Designing a minibinder against an alphaproteobacterial globin

The target is a globin from Alphaproteobacteria.

Target sequence: MDPITASLELVGDPSDAIYARLFERFPETKERFDRDVSGSIRAEMLTMVFDCLMNPAGPYQTGLVRTERVNHDGFGTPAKVFDSLFWIVRDVCRERAGAAWTPETEAAWTSQIERLLAASK

Starting binder sequence: NALDDLIDAIEDFKAGRYNPDSIEDAKEIISNALAVATDPDVSERERRALWGLIDYLMRLVKKAEEALQ

Backbone model:
Amino acid sequence: MDPITASLELVGDPSDAIYARLFERFPETKERFDRDVSGSIRAEMLTMVFDCLMNPAGPYQTGLVRTERVNHDGFGTPAKVFDSLFWIVRDVCRERAGAAWTPETEAAWTSQIERLLAASK
Amino acid sequence: NALDDLIDAIEDFKAGRYNPDSIEDAKEIISNALAVATDPDVSERERRALWGLIDYLMRLVKKAEEALQ
Repeated sequence: MDPITASLELVGDPSDAIYARLFERFPETKERFDRDVSGSIRAEMLTMVFDCLMNPAGPYQTGLVRTERVNHDGFGTPAKVFDSLFWIVRDVCRERAGAAWTPETEAAWTSQIERLLAASK
Repeated sequence: NALDDLIDAIEDFKAGRYNPDSIEDAKEIISNALAVATDPDVSERERRALWGLIDYLMRLVKKAEEALQ
């Protein structure tokens, strides 16, 4: 089992904490999600992020990140904010895993995020 | 594919790399992407992405046309 999938199985559902951190760091993003009463847009966005992190192989995943970066730019979300979501996901998962987050886990997450963001430029 | 074509056009128009011919090409890219977006076999995720990029390119083309008047 790859380190990213293994760490996600340990941390449960981090979605609320991820969005709380995103809104804390980038308060301007909250306005976009105020109308997402059911939470379906937030859930769909994180599902995409997790899919890309767990299934890094192939041009589909990097093409998806490239597409979504351009889409968010078109809606006024700076690329820096979009890219930060991946790092926020790592930060929240790392906090929740605690001692179970090993150096191997950190290296796998860092390498994968860097690869996805670099390939999507 | 339709997503890549849209992205490539968006990048050109954002950078100011357009002329009357590329404006017409962009309109054809939009038309082709609309056909894909209405195909019932396209996933909801891909359909949503197509609509977002179509909207973005349409706004850029309108801005480019206004700039060339």

All structures here are computed, not measured, as is every verdict on whether a substitution strengthens, weakens or maintains binding.

1. What does A49Y, in the binder's third helix, do to the starting design? Result: the calculation disfavors it. The alanine makes a backbone hydrogen bond to target N71, whereas the tyrosine mutant cannot be placed reliably on the globin. A large, rigid ring may be too much for this spot. The starting design remains the incumbent, the best design so far.

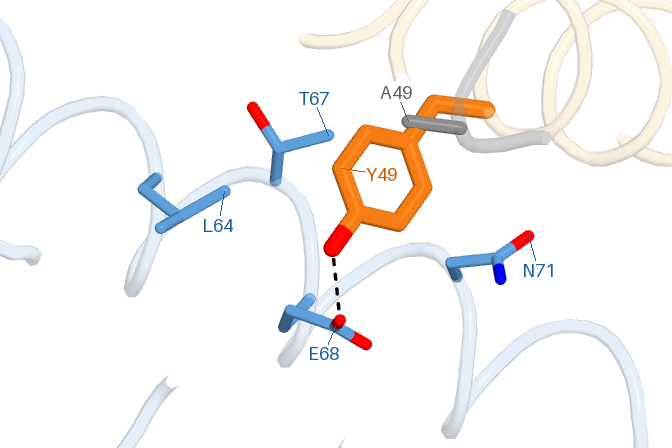
A49Y beside target L64, T67, E68 and N71, with the old side chain in gray, the new one in orange and the target's residues in blue. Each close-up shows one of several predicted models, with close polar atoms joined by dashes; the text goes by what most predictions agree on, which may be fewer bonds.

2. How does the binder fare with L3I in its first helix and R48Y in its third? Result: this pair is disfavored. In the incumbent, L3 rests against target T67 and R48 forms a salt bridge with target E44, but the mutant has no dependable modelled arrangement. Losing the positive charge is a plausible cause, though the two substitutions cannot be separated.

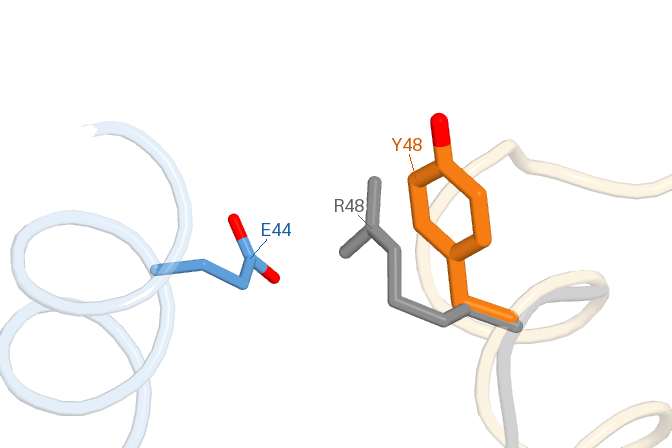
R48Y shown with target E44.

3. What about I7V in the first helix together with A49L in the third? Result: the calculation strongly favors this mutant, which becomes the incumbent. Valine keeps isoleucine's contacts with target R66, T67 and V70. Where alanine offered a backbone hydrogen bond, leucine lies against target T67, E68 and N71. Elsewhere, binder D4 loses its salt bridge to target R66. Leucine may fill space that alanine leaves empty without tyrosine's bulk, but the gain belongs to the pair.

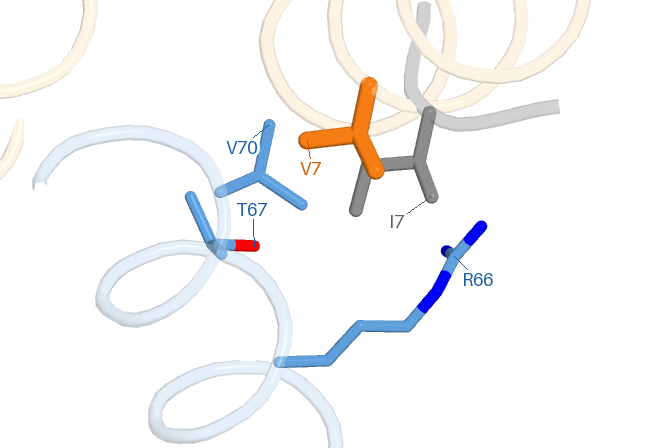
I7V shown with target R66, T67 and V70.

4. What happens with V7W, which puts tryptophan in the first helix? Result: it is strongly disfavored. The incumbent's valine sits against target R66, T67 and V70, and with tryptophan the prediction settles on no trustworthy complex. The double ring probably needs more room than there is between the binder and target helices.

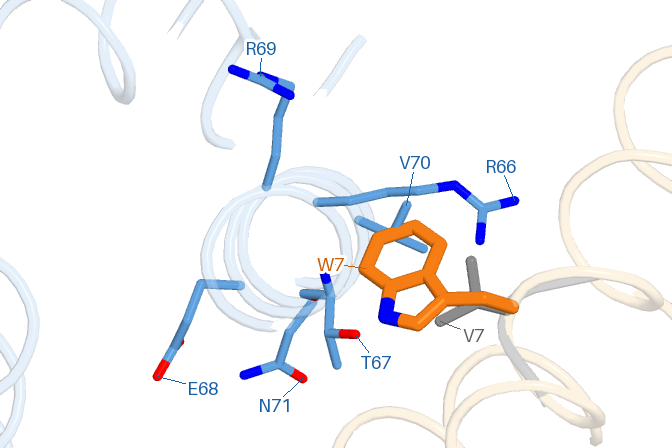
V7W laid onto the earlier design's pose, with target R66, T67, E68, R69, V70 and N71.

5. How does E11L, a turn further along the first helix, compare? Result: the calculation favors it, and it joins I7V and A49L in the incumbent. The glutamate forms a salt bridge with target R66, while leucine only grazes target R66 and V70. These contacts do not explain the gain. Binder D8 also pairs with that arginine, so a second acid may be dispensable.

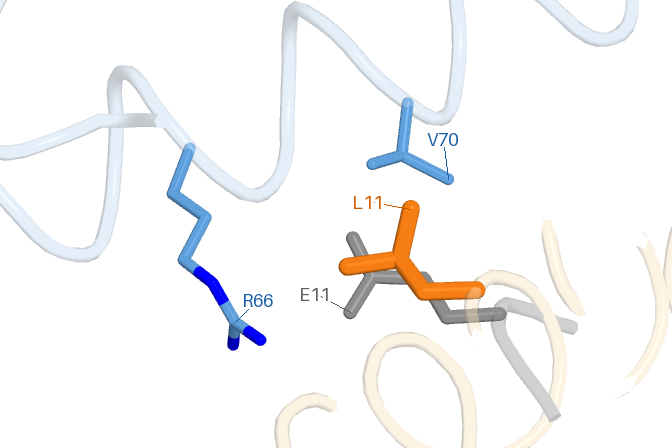
E11L beside target R66 and V70.

6. What is the effect of R59P in the third helix? Result: the mutant is heavily disfavored. The arginine donates a hydrogen bond to the backbone of target G74, and the proline version finds no convincing position on the target. Proline cannot donate that bond and tends to disrupt helices, so either effect could be responsible.

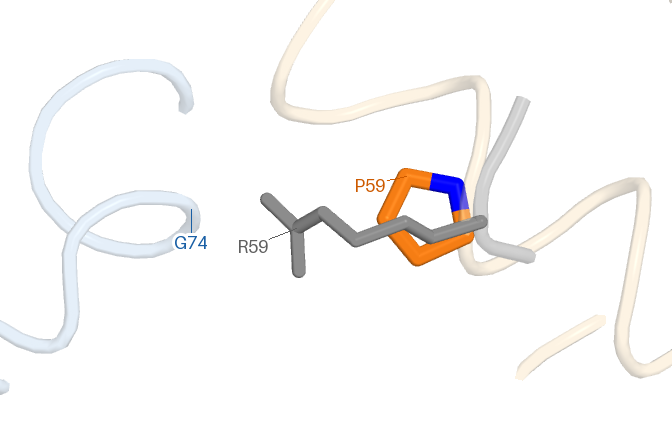
R59P overlaid on the earlier design's pose, with target G74.

7. What does the polar substitution V7Q do in the first helix? Result: the calculation strongly disfavors it. Valine touches target R66 and T67. Glutamine stays against T67 and hydrogen bonds to both its side chain and its backbone, but gives up R66. The new bonds may not repay the cost of pulling an amide out of water into a spot suited to a compact, nonpolar group.

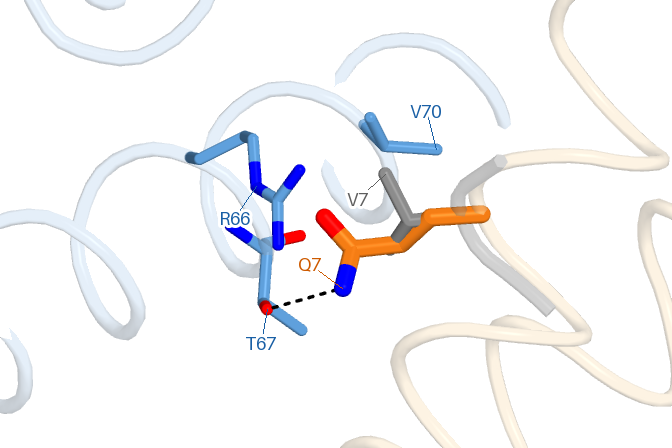
V7Q near target R66, T67 and V70.

8. How do V7M and L49I fare together, keeping both positions hydrophobic? Result: they are disfavored by a wide margin. Methionine retains target R66 and T67 and also reaches V70. Isoleucine keeps target E68 but lacks leucine's contacts with T67 and N71, and binder D8 loses its salt bridge to target R66. Shape seems to matter as well as hydrophobicity, though neither substitution can be blamed alone.

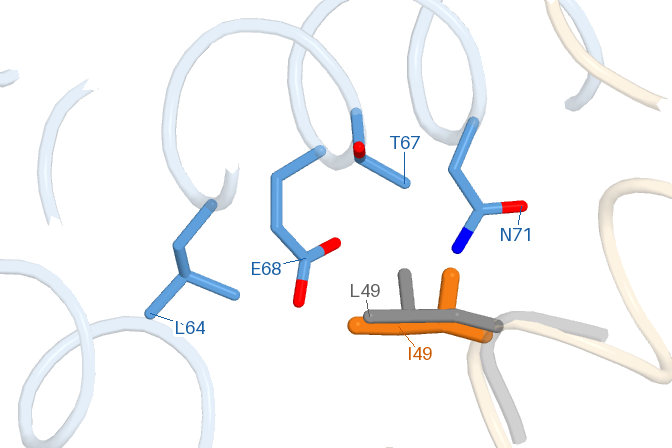
L49I shown with target L64, T67, E68 and N71.

9. What comes of placing two histidines in the third helix, R48H and L53H? Result: the calculation strongly disfavors the combination. In the incumbent, R48 lies along target E44 and forms salt bridges with E44 and E68, while L53 covers target V70 and N71. The mutant's placement is uncertain. Histidine, shorter than arginine, mostly uncharged and more polar than leucine, may be a poor stand-in for either.

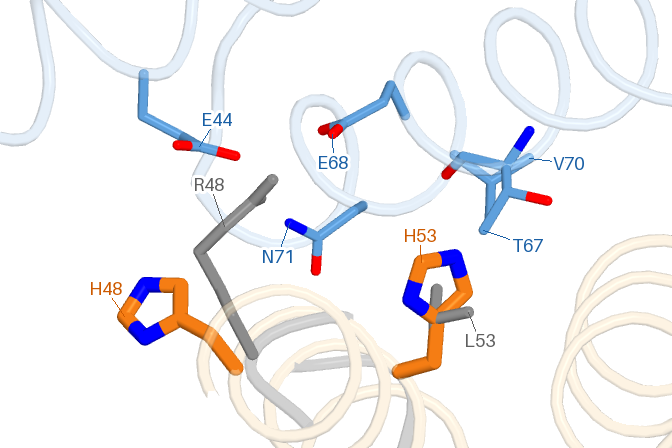
R48H and L53H laid onto the earlier design's pose, with target E44, T67, E68, V70 and N71.

10. And D8Y in the first helix, paired with R48K in the third? Result: this mutant is strongly disfavored. Binder D8 normally pairs with target R66, and binder R48 with target E44 and E68, but no reliable complex emerges after the substitutions. Tyrosine removes a negative charge, while lysine stays positive but lacks arginine's reach and broad tip. Whether lysine alone would be tolerated remains open.

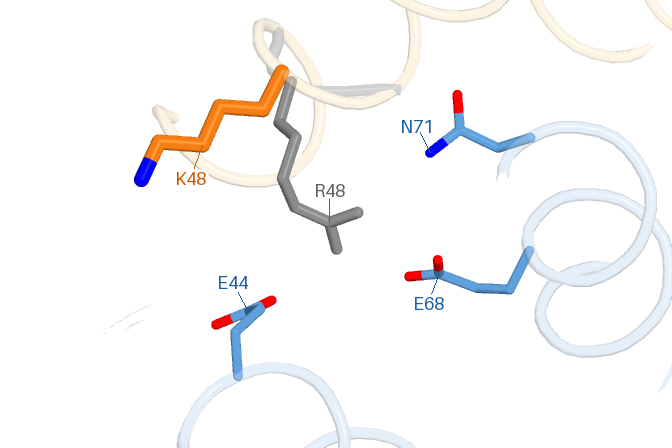
R48K overlaid on the earlier design's pose, with target E44, E68 and N71.

11. What does E46D, which shortens an acidic side chain in the third helix, do? Result: the calculation is essentially indifferent, and the incumbent keeps E46. Neither glutamate nor aspartate makes a lasting contact with the target. A substitution that preserves charge outside the contact surface presumably has little to disturb.

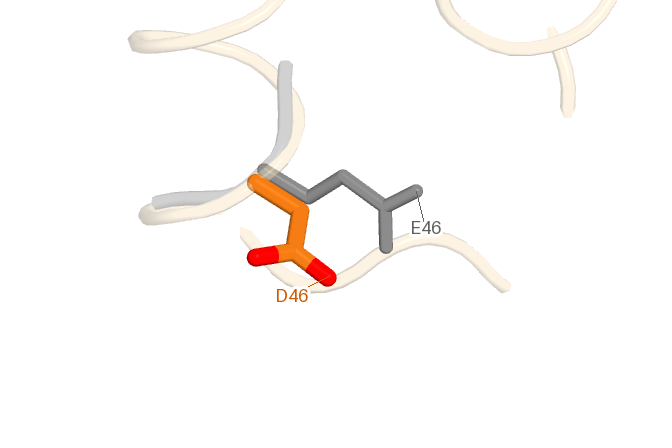
E46D, with no target residue close enough to be drawn.

12. How does the third helix respond to R45W with L53Q? Result: the pair is heavily disfavored. Binder R45 forms a salt bridge with target D51 and leans on target L64, while binder L53 meets target V70 and N71. The mutant yields no clear binding arrangement. The lost charge, the added bulk or the polar group replacing leucine could each contribute.

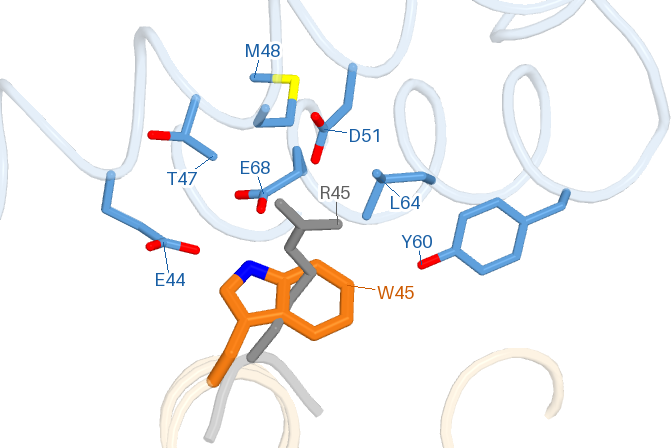
R45W laid onto the earlier design's pose, with target E44, T47, M48, D51, Y60, L64 and E68.

13. What follows from K14Y in the first helix? Result: the calculation disfavors it strongly. Lysine forms a salt bridge with target D73. With tyrosine, the binder is modelled in a different pose, where the new side chain touches target M45, F82 and L85 and hydrogen bonds to the backbone of M45. These contacts therefore do not simply add to the old interface. The shift suggests that the salt bridge helps hold the binder in position.

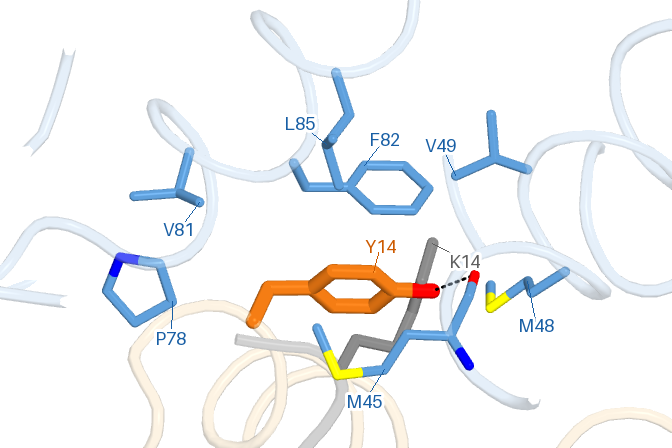
K14Y with the old binder laid onto the new pose, showing target M45, M48, V49, P78, V81, F82 and L85.

14. What if R48H is combined with L53W? Result: this combination is strongly disfavored. The incumbent uses R48 to engage target E44 and E68, and L53 to cover target V70 and N71, whereas the mutant cannot be positioned with any certainty. Tryptophan may crowd leucine's site, but R48H, shared with mutant 9, could account for both outcomes.

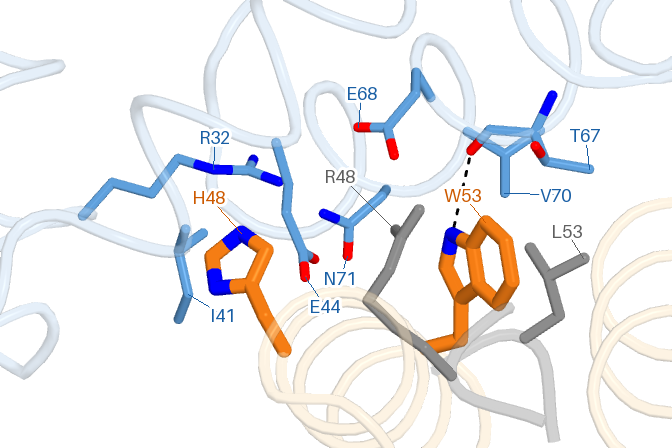
L53W and R48H shown with target R32, I41, E44, T67, E68, V70 and N71.

15. Where do V7D in the first helix and R59T in the third leave the design? Result: the calculation disfavors them by a large margin. Binder V7 contacts target R66 and T67, and binder R59 reaches the backbone of target G74. No credible complex is predicted for the mutant. Aspartate is probably costly to bury even near an arginine, echoing V7Q, and threonine may be too short to make the hydrogen bond.

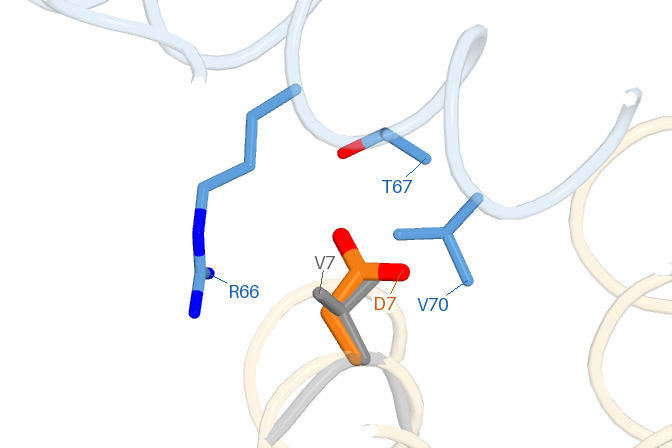
V7D overlaid on the earlier design's pose, with target R66, T67 and V70.

16. How does K14E in the first helix fare alongside L53Y in the third? Result: the mutant is strongly disfavored. In the incumbent, K14 pairs with target D73 and L53 rests on target V70 and N71, but the mutant's position on the globin is unresolved. Glutamate would likely repel that aspartate, and tyrosine may be too large for leucine's place. Their separate effects are unknown.

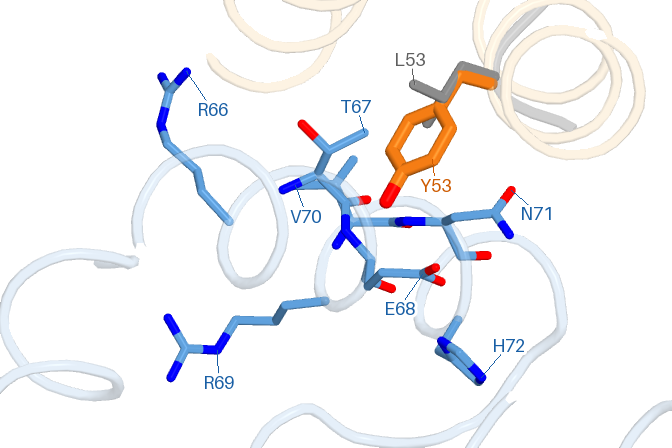
L53Y laid onto the earlier design's pose, with target R66, T67, E68, R69, V70, N71 and H72.

The best design overall is mutant 5, carrying I7V, E11L and A49L. The calculation strongly favors it over the start and predicts its interface with confidence.

Final binder sequence: NALDDLVDAILDFKAGRYNPDSIEDAKEIISNALAVATDPDVSERERRLLWGLIDYLMRLVKKAEEALQ

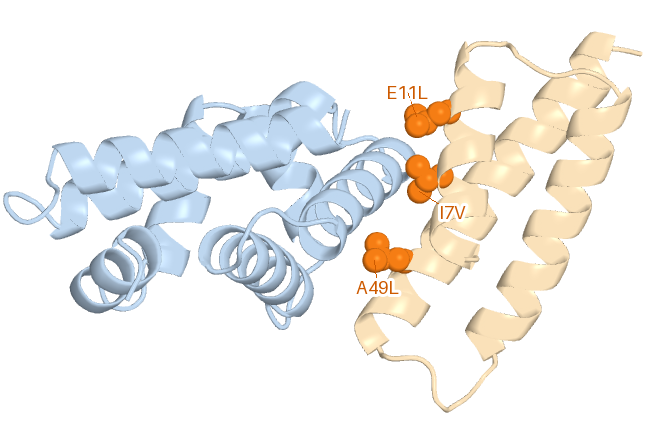
The whole final complex, with the target in pale blue, the binder in pale orange and the side chains that differ from the start as orange spheres.

Against this globin, the predictions favor a binder that lays modestly sized aliphatic side chains along the target helix from R66 to N71. Binder V7 and I10 do this from the first helix, and L49 and L53 from the third. Position 7 appears to need a compact, nonpolar residue, and the best design has leucine at both 49 and 53. At the fringe, binder position 11 does better with leucine than with glutamate.

Around that center, the favored design matches the target's charges: binder D8 meets target R66, binder K14 meets target D73, binder R45 meets target D51, and binder R48 meets target E44 and E68. Binder Y56, which is never varied, lies over target V70, D73 and G74 and hydrogen bonds to D73, while binder R59 reaches the backbone of target G74.

The single substitutions argue against tryptophan or glutamine at binder position 7, tyrosine at 14 or 49, and proline at 59. The paired ones suggest, less directly, keeping the charged partners and avoiding polar or aromatic residues at 53. New contacts alone do not ensure better predicted binding, which seems to depend on each side chain's size, shape and polarity suiting its place.